# Mutating an antibody Fv against a bacterial HEPN domain-containing protein

The target is a bacterial HEPN domain-containing protein: MKDEYREIAIEWLNKANSDLNFAKASFEEFDDFYSQMCILSHDAVEKYLKAYIVSCGVKPERIHDLVALLNECARLSTNPTDFKNQEEGCRKLNRYYTPLKYPSHYPIVTKEQAKEAIDTAVHISKFIKEQIGV

The starting Fv, numbered sequentially along its heavy (H:) and light (L:) chains: VH: QVQLVQSGAEVKKPGSSVKVSCKASGGDFDVYAYSWVRQAPGQGLEYLGYIALAYGKTNYNEKFKGRVTITADKSTSTAYMELSSLRSEDTAVYYCARSLLFPPFPILLLGVWGQGTMVTVSS VL: DVVMTQSPLSLPVTLGQPASISCRSSQSLLLGEGDSFSNWFQQRPGQSPRRLIYKVSGRDSGVPDRFSGSGSGTDFTLKISRVEAEDVGVYYCMQGLQINPTFGQGTKLEIK

A model of the two together, with the target as the first chain:
């Protein structure tokens, strides 16, 4: 991986880590904000997948569909089966994408759903970091 | 547990500066904004500003702009507030407090507070 | 800046009786058309402020259930169902939605 691609991928990883770390910290502090945690988990995984695509020297598409991004990662990988194994997690998180900026438009979710979303994002985070080699 | 431990009391002369530290323990330092709030003797609470490393952002109350500087050191998990050109009116207890900043709307909730640092400005 | 106005500023209460504190903001604290964002803090004599209530009605961990918050938009209320001796102190409402967080003047709760 060229140094320039690695630097850009690290920027994406840092932004993804920030989203995920906010979700994890808010889960510990509050008995509320579960919708925001799920949205952050989706957005983190979007950035993790885009980080992998950038690490391969490719400009990621400006899309929010995690399965579509995952398929692009698989196409670029020497380990496409390992990427396809993440599909169920990506499908689960896809429902938490929202283009709407106001909290009143966020999906209504349970604490258990927020925990599942965070755990899924943590798993995919570790997987992507291993695939990039960081 | 999560704690914010501040530096000790200070006595300062008018026209000088003071720098108060706020060391965080517990939790990930980077996910929080660190705010500074002061309380003059017998008075209410007054916001000074915050720093949020994750966003590369500082914010200052306009009343104190030009006199207040808020910084942070990630390696020591410590936030700092420096107030310059001190006046007798700056005599107060200075508190640090932390908040999560939820994107996209950075809402300050001030969930954990330090013990406070008394700064006395007298000639 | 958003002005937060508390009432009353002094609140003598008989032990075991309810207490209620009002807070009004000069601007709506609604985020979009949804939730309001007001907070309540308790400062016991000689201590740092402690958050009691976040996001109108969310009770912090370790805060007794005799404390409750309510309201929307510009009008918010903190209630204590049965005042205890340990509740003596000053209570502040706060908004952190706008760029500059602002606090109410404080309400001093005393046992009469």
């Amino acid at each position: 991986m060229k140094d320039e691609y690695r630097e850009i991928a690290i920027e994406w990883l840092n932004k993804a880590n920030s989203d995920l770390n906010f979700a994890k910290a808010s889960f510990e502090e509050f008995d509320d904000f579960y919708s925001q945690m799920c949205i952050l988990s989706h957005d983190a995984v979007e950035k993790y997948l885009k980080a992998y695509i950038v690490s391969c020297g490719v400009k990621p598409e400006r899309i929010h569909d995690l399965v579509a991004l995952l398929n692009e990662c698989a196409r670029l990988s020497t380990n496409p089966t390992d990427f396809k194994n993440q599909e169920e997690g990506c499908r689960k998180l896809n429902r938490y994408y929202t283009p709407l900026k106001y909290p009143s438009h966020y999906p209504i979710v349970t604490k258990e759903q927020a925990k599942e979303a965070i755990d899924t994002a943590v798993h995919i985070s570790k997987f992507i970091k291993e695939q990039i080699g960081v | 547990q999560v704690q914010l431990v501040q530096s000790g009391a200070e006595v300062k002369k008018p026209g000088s500066s003071v720098k108060v530290s706020c060391k965080a323990s517990g939790g990930d330092f980077d996910v929080y904004a660190y705010s500074w709030v002061r309380q003059a003797p017998g008075q209410g609470l007054e916001y000074l500003g915050y720093i949020a490393l994750a966003y590369g952002k500082t914010n200052y109350n306009e009343k104190f702009k030009g006199r207040v500087t808020i910084t942070a050191d990630k390696s020591t998990s410590t936030a700092y507030m420096e107030l310059s050109s001190l006046r007798s009116e700056d005599t107060a207890v200075y508190y640090c407090a932390r908040s999560l900043l939820f994107p996209p709307f950075p809402i300050l909730l001030l969930g954990v507070w330090g013990q406070g640092t008394m700064v006395t400005v007298s000639s | 800046d958003v002005v937060m106005t508390q009432s009353p500023l002094s609140l003598p209460v008989t032990l075991g009786q309810p207490a209620s504190i009002s807070c009004r903001s000069s601007q709506s604290l609604l985020l979009g058309e949804g939730d309001s964002f007001s907070n309540w803090f308790q400062q016991r004599p000689g201590q740092s402020p402690r958050r009691l209530i976040y996001k109108v009605s969310g009770r912090d961990s370790g805060v007794p259930d005799r404390f409750s918050g309510s309201g929307s938009g510009t009008d918010f209320t903190l209630k204590i169902s049965r005042v205890e001796a340990e509740d003596v102190g000053v209570y502040y409402c706060m908004q952190g939605l706008q760029i500059n967080p602002t606090f109410g003047q404080g309400t001093k709760l005393e046992i009469k």

All structures and outcomes here are computed predictions, not experimental measurements.

## Trial 1: H:P104D

H:P104, in CDR-H3, only grazes the target's K101 and Y106 (target residues carry no prefix). Aspartate here is predicted to stabilize the complex greatly, and the mutant becomes the parent, the design on which further mutations are made.

H:D104 rests against K101. Nearby, H:F102 gains F22 and H:F105 trades K101 and Y102 for F33, while H:Y55 leaves F22. A carboxylate suits a lysine neighbour, but these wider shifts suggest that freeing the loop from proline may matter more than charge.

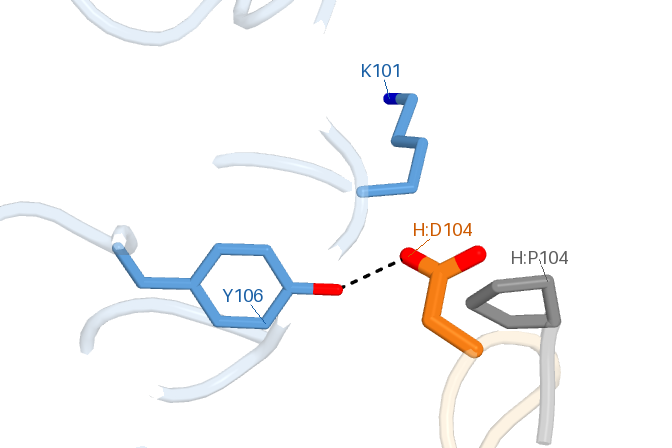
H:P104D beside K101 and Y106, with the old side chain gray, the new one orange and target residues blue. These views use one predicted model apiece and draw its polar contacts as dashes; the text follows the consensus of the predictions, so the two can differ.

## Trial 2: H:L100H

H:L100 in CDR-H3 lies against F22, A25, S26, E29 and F30. With histidine, the modelled interface deteriorates sharply, so the parent stays.

The imidazole hydrogen-bonds to S26 and E29 but loses A25. The new bonds probably cannot repay the cost of putting a flat, polar ring in a largely hydrophobic site.

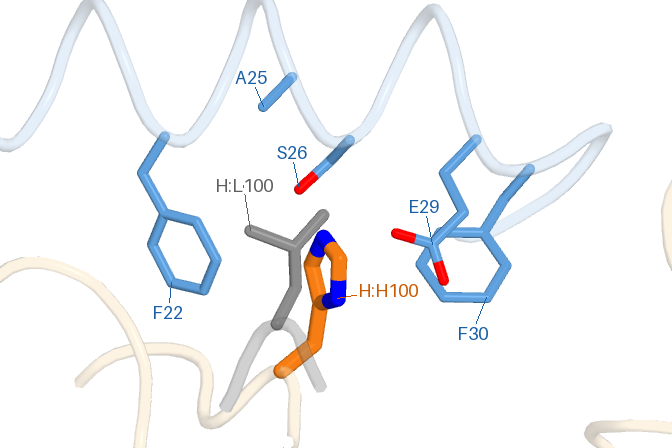
H:L100H among F22, A25, S26, E29 and F30.

## Trial 3: L:Y54F

The framework residue L:Y54 touches F30 and F33 and hydrogen-bonds to the D31 backbone. Phenylalanine comes out behind in the prediction and is dropped.

The ring keeps both aromatic neighbours and adds D32, but has no hydroxyl to offer D31. That missing hydrogen bond is the likely cost.

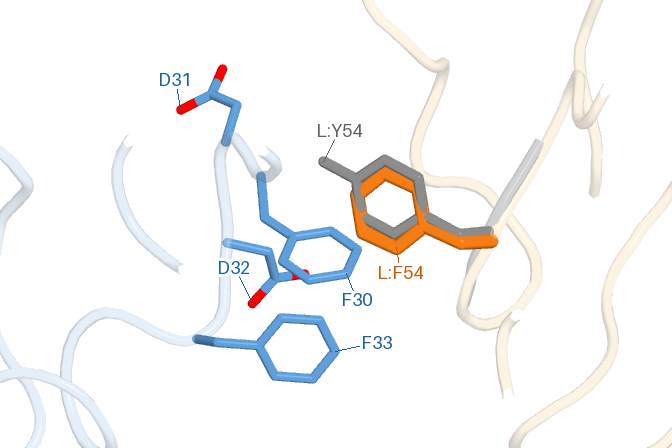
L:Y54F with F30, D31, D32 and F33.

## Trial 4: H:A54Y + H:F105L

H:A54 in CDR-H2 just reaches S18, while H:F105 in CDR-H3 contacts F33 and Q36. Together, the mutations are expected to help, and both enter the parent.

H:Y54 covers S18 and F22 and hydrogen-bonds to D19. H:L105 keeps the old contacts and adds P103, and H:V31 gains S18. Tyrosine plausibly fills unused space while leucine fits its site more neatly, but their contributions cannot be separated.

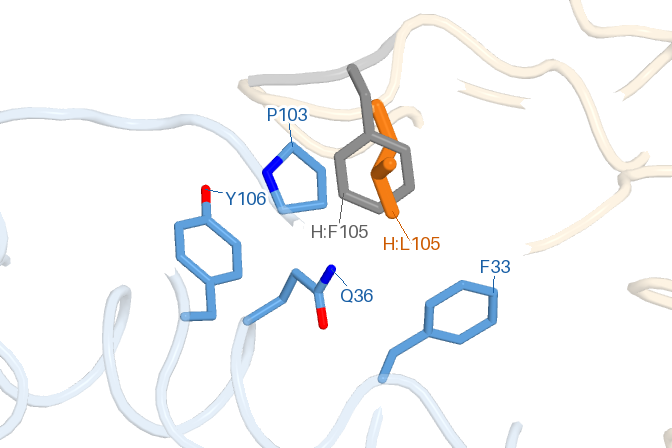
H:F105L with F33, Q36, P103 and Y106.

## Trial 5: H:L100F + L:P101L

In the new parent, H:L100 sits on F22, A25 and S26; L:P101 in CDR-L3 has no lasting target contact. The pair is predicted to destabilize the complex and is set aside.

H:F100 extends to E29 and F30, L:L101 stays off the target, and H:V31 loses S18. The ring may fit awkwardly despite its reach, or losing proline may unsettle CDR-L3.

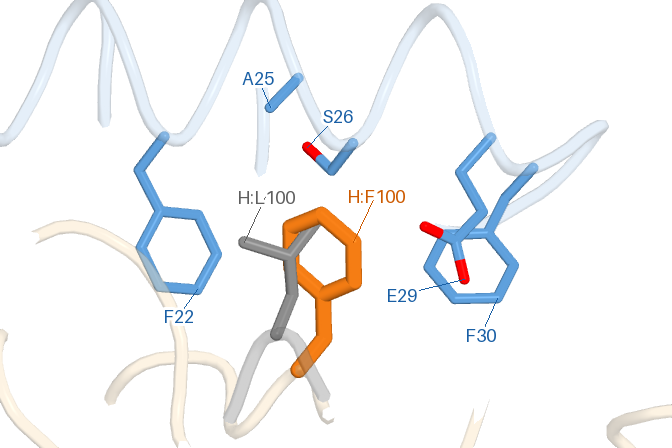
H:L100F against F22, A25, S26, E29 and F30.

## Trial 6: H:L100F + L:G58I

The same leucine replacement over F22, A25 and S26 now accompanies a mutation of L:G58, a CDR-L2 residue without a steady target partner. The prediction is essentially unchanged, and the parent stands.

H:F100 again adds E29 and F30, while L:I58 reaches D32. That added contact might offset a cost of the phenylalanine, though neither mutation is tested alone.

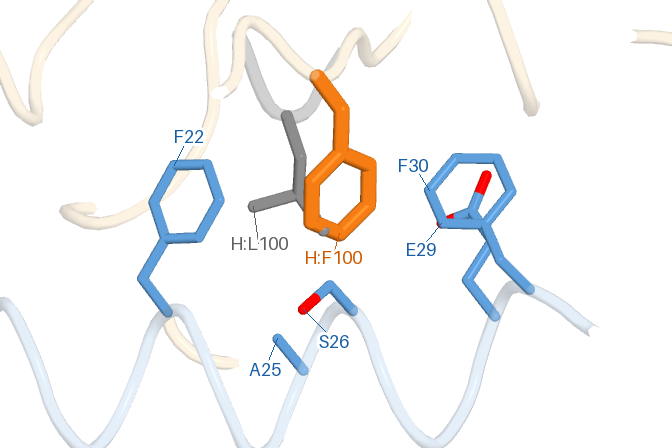
H:L100F and its neighbours F22, A25, S26, E29 and F30.

## Trial 7: H:V31I + L:G34N

H:V31 in CDR-H1 contacts S18, N21 and F22, whereas L:G34 in CDR-L1 makes no steady contact. This variant comes out about level with the parent and is not kept.

H:I31 holds N21 and F22 but loses S18, and L:N34 remains unengaged. Neither larger side chain appears to find anything useful.

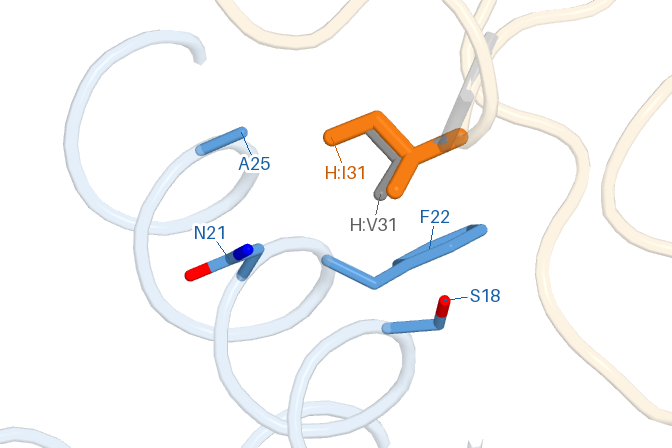
H:V31I near S18, N21, F22 and A25.

## Trial 8: H:V31I

The valine on S18, N21 and F22 now changes alone. Isoleucine is expected neither to help nor to hurt, so valine remains.

H:I31 touches the same residues, suggesting that either β-branched side chain serves here.

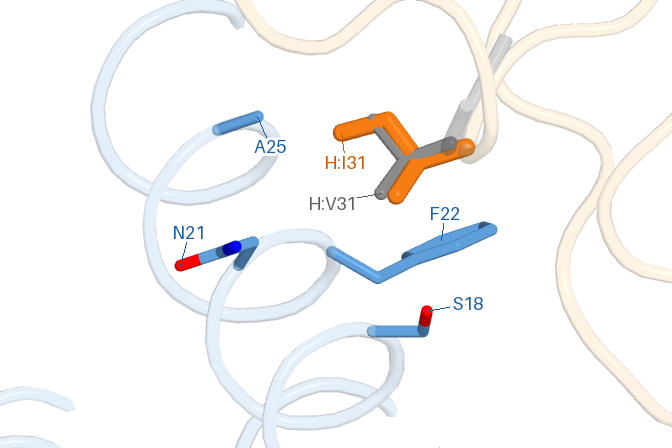
H:V31I facing S18, N21, F22 and A25.

## Trial 9: H:L101F + H:L109V

Both leucines belong to CDR-H3: H:L101 brushes F22, and H:L109 lies across F30 and F33. The double mutant falls far behind in the prediction and is discarded.

H:F101 still hardly meets F22, the shorter H:V109 loses F33, and H:D104 loses a hydrogen bond it makes to Y106 in the parent. Thinner hydrophobic packing could contribute, as could the added bulk at H:101.

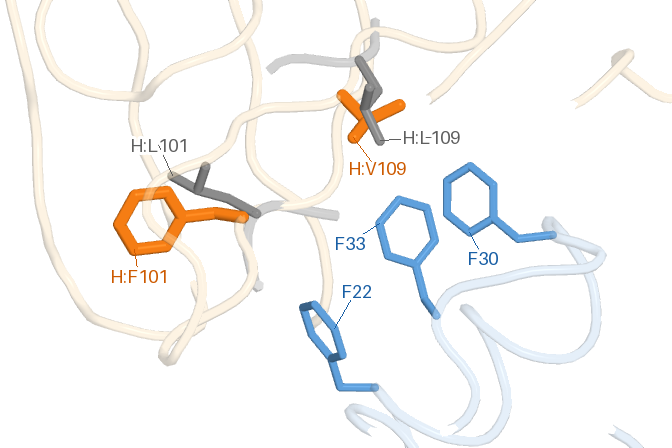
H:L101F + H:L109V with F22, F30 and F33.

## Trial 10: H:Y32R

H:Y32 in CDR-H1 makes only glancing contact with A25 and E29. Arginine leaves the modelled interface about as good as before and is not adopted.

H:R32 and H:R98 both form salt bridges with E29, but H:L100 trades A25 for F30 and the bond from H:D104 to Y106 disappears. Gains and losses may cancel, and salt bridges often yield little once their charges have shed water.

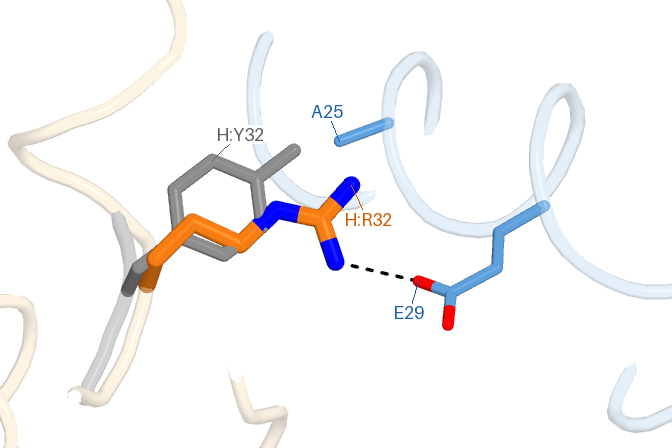
H:Y32R beside A25 and E29.

## Trial 11: H:L100F + L:G96N

H:L100, on F22, A25 and S26, changes along with L:G96 in CDR-L3, which has no persistent target contact. This combination is expected to hurt, and the parent is retained.

H:F100 spreads onto E29 and F30, L:N96 finds no partner, and H:D104 loses its bond to Y106. None of these phenylalanine pairings beats leucine, which suggests a poorer fit for the ring, though the accompanying mutations cloud the comparison.

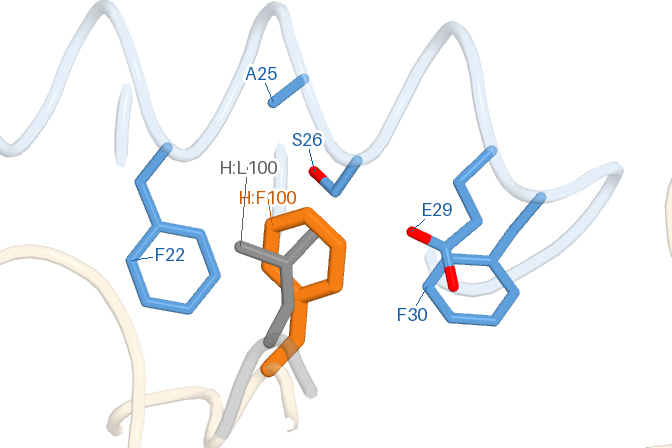
H:L100F alongside F22, A25, S26, E29 and F30.

## Trial 12: H:L101F

H:L101, which skims F22, is now mutated by itself. Phenylalanine is predicted to destabilize the complex severely, so leucine stays.

Contact with F22 remains marginal, while H:D28 gains a hydrogen bond to N21 and H:I107 reaches F33. These contacts do not explain the result; perhaps the ring disturbs the shape of CDR-H3. This mutation could account for trial 9, leaving the effect of H:L109V unknown.

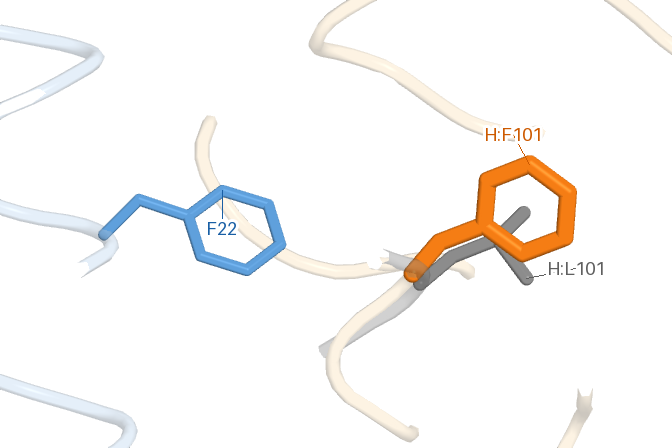
H:L101F next to F22.

## Trial 13: L:G32N + L:E33P

Neither of these CDR-L1 residues steadily touches the target. Mutating them makes little predicted difference, and neither change is carried forward.

L:N32 grazes P103 and S104, and L:P33 grazes S104, probably too lightly to matter.

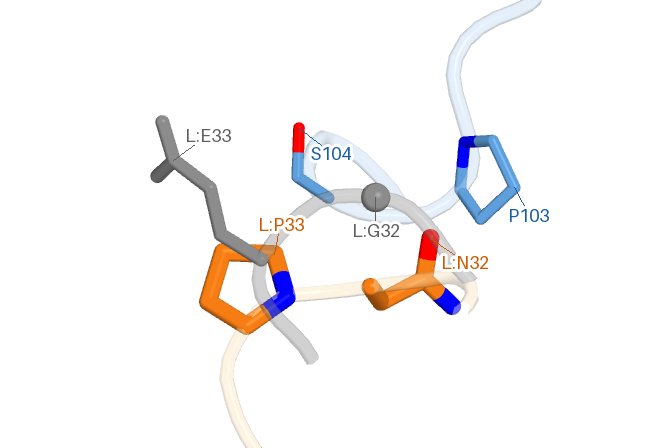
L:G32N + L:E33P near P103 and S104.

## Trial 14: H:Y32G + H:D104I

H:Y32 lightly touches A25 and E29; H:D104 contacts K101 and Y106, hydrogen-bonding to the latter. The modelled interface deteriorates greatly, and both mutations are rejected.

H:G32 has no steady contact, while H:I104 settles against Q36, I39 and Y106, giving up K101 and the hydrogen bond. Either that shift or a CDR-H1 loosened by glycine could be responsible.

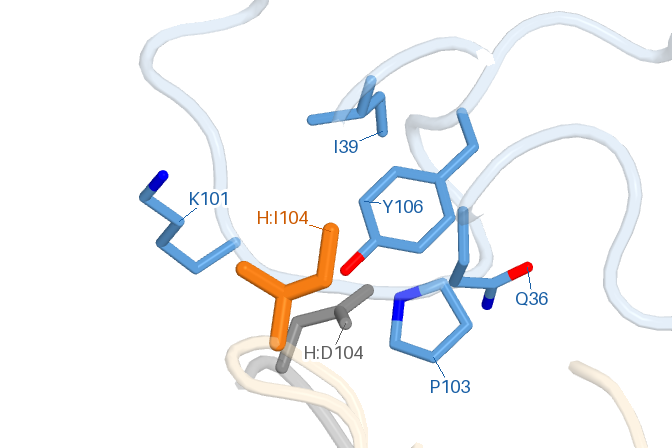
H:D104I among Q36, I39, K101, P103 and Y106.

## Trial 15: H:L100Y + H:L101Q

H:L100 covers F22, A25 and S26, and its neighbour H:L101 scarcely reaches F22. Replacing both is expected to hurt badly, so the parent keeps its leucines.

H:Y100 holds F22, adds F30 and hydrogen-bonds to E29, but abandons A25 and S26. H:Q101 stays at the edge of F22. The result fits a preference for leucine at both positions, without showing which change costs more.

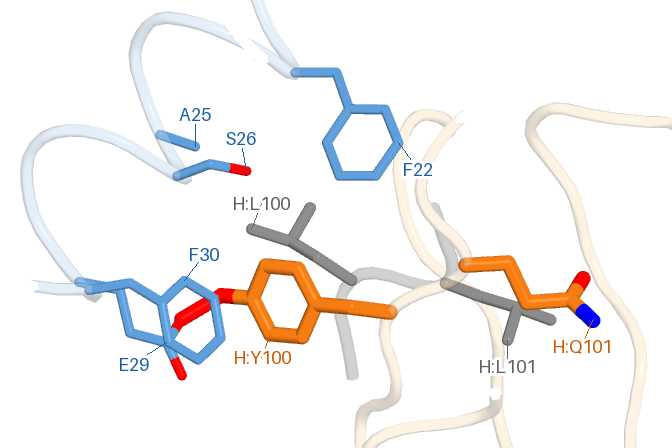
H:L100Y + H:L101Q with F22, A25, S26, E29 and F30.

## Trial 16: H:D104Y

Tyrosine replaces the aspartate that touches K101 and hydrogen-bonds to Y106. The prediction is roughly a tie, and the parent is unchanged.

H:Y104 keeps K101 but loses Y106, while H:Y54 gains packing against D19 and H:P103 against L40. Apparently neither the negative charge nor the Y106 bond is essential, which supports reading trial 1 as a benefit of removing proline.

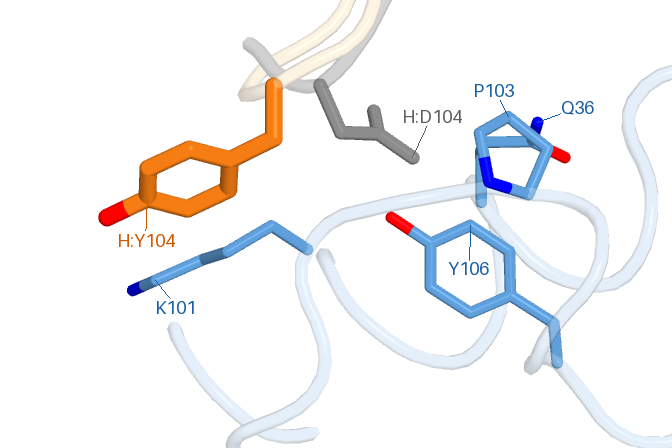
H:D104Y with Q36, K101, P103 and Y106.

## The final design: H:A54Y + H:P104D + H:F105L

The best design is the parent from trial 4, which comes out far ahead of the start and has a confidently predicted interface.

Its sequence: VH: QVQLVQSGAEVKKPGSSVKVSCKASGGDFDVYAYSWVRQAPGQGLEYLGYIALYYGKTNYNEKFKGRVTITADKSTSTAYMELSSLRSEDTAVYYCARSLLFPDLPILLLGVWGQGTMVTVSS VL: DVVMTQSPLSLPVTLGQPASISCRSSQSLLLGEGDSFSNWFQQRPGQSPRRLIYKVSGRDSGVPDRFSGSGSGTDFTLKISRVEAEDVGVYYCMQGLQINPTFGQGTKLEIK

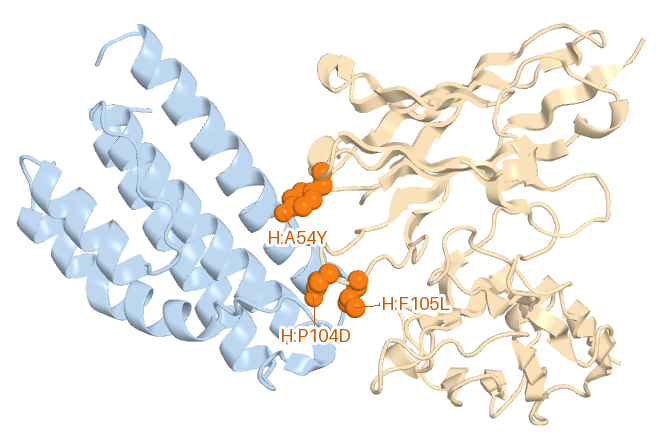
The final complex, with the target pale blue, the binder pale orange and the side chains of H:A54Y + H:P104D + H:F105L as orange spheres.

## What this target wants from a binder

The predictions favor hydrophobic coverage of F22, F30 and F33, mostly from CDR-H3. The aromatic H:F102 spans these rings, supported by leucines at H:100, H:105 and H:109. Valine or isoleucine at H:31 suits the helical surface at S18, N21 and F22.

Around this core, the favored design places tyrosines that both pack and hydrogen-bond: H:Y54 to D19 and L:Y54 to the D31 backbone. The positive L:R51 and L:K55 pair with E29 and D32, although they, like H:F102, are untested by mutation. At H:104, beside K101, aspartate or tyrosine is preferred to proline.

The predictions argue against rings at H:100, phenylalanine at H:101, removing the L:Y54 hydroxyl, and combining H:Y32G with H:D104I. Extra polar bonds to E29 and glancing contacts from CDR-L1 bring no predicted gain in these variants.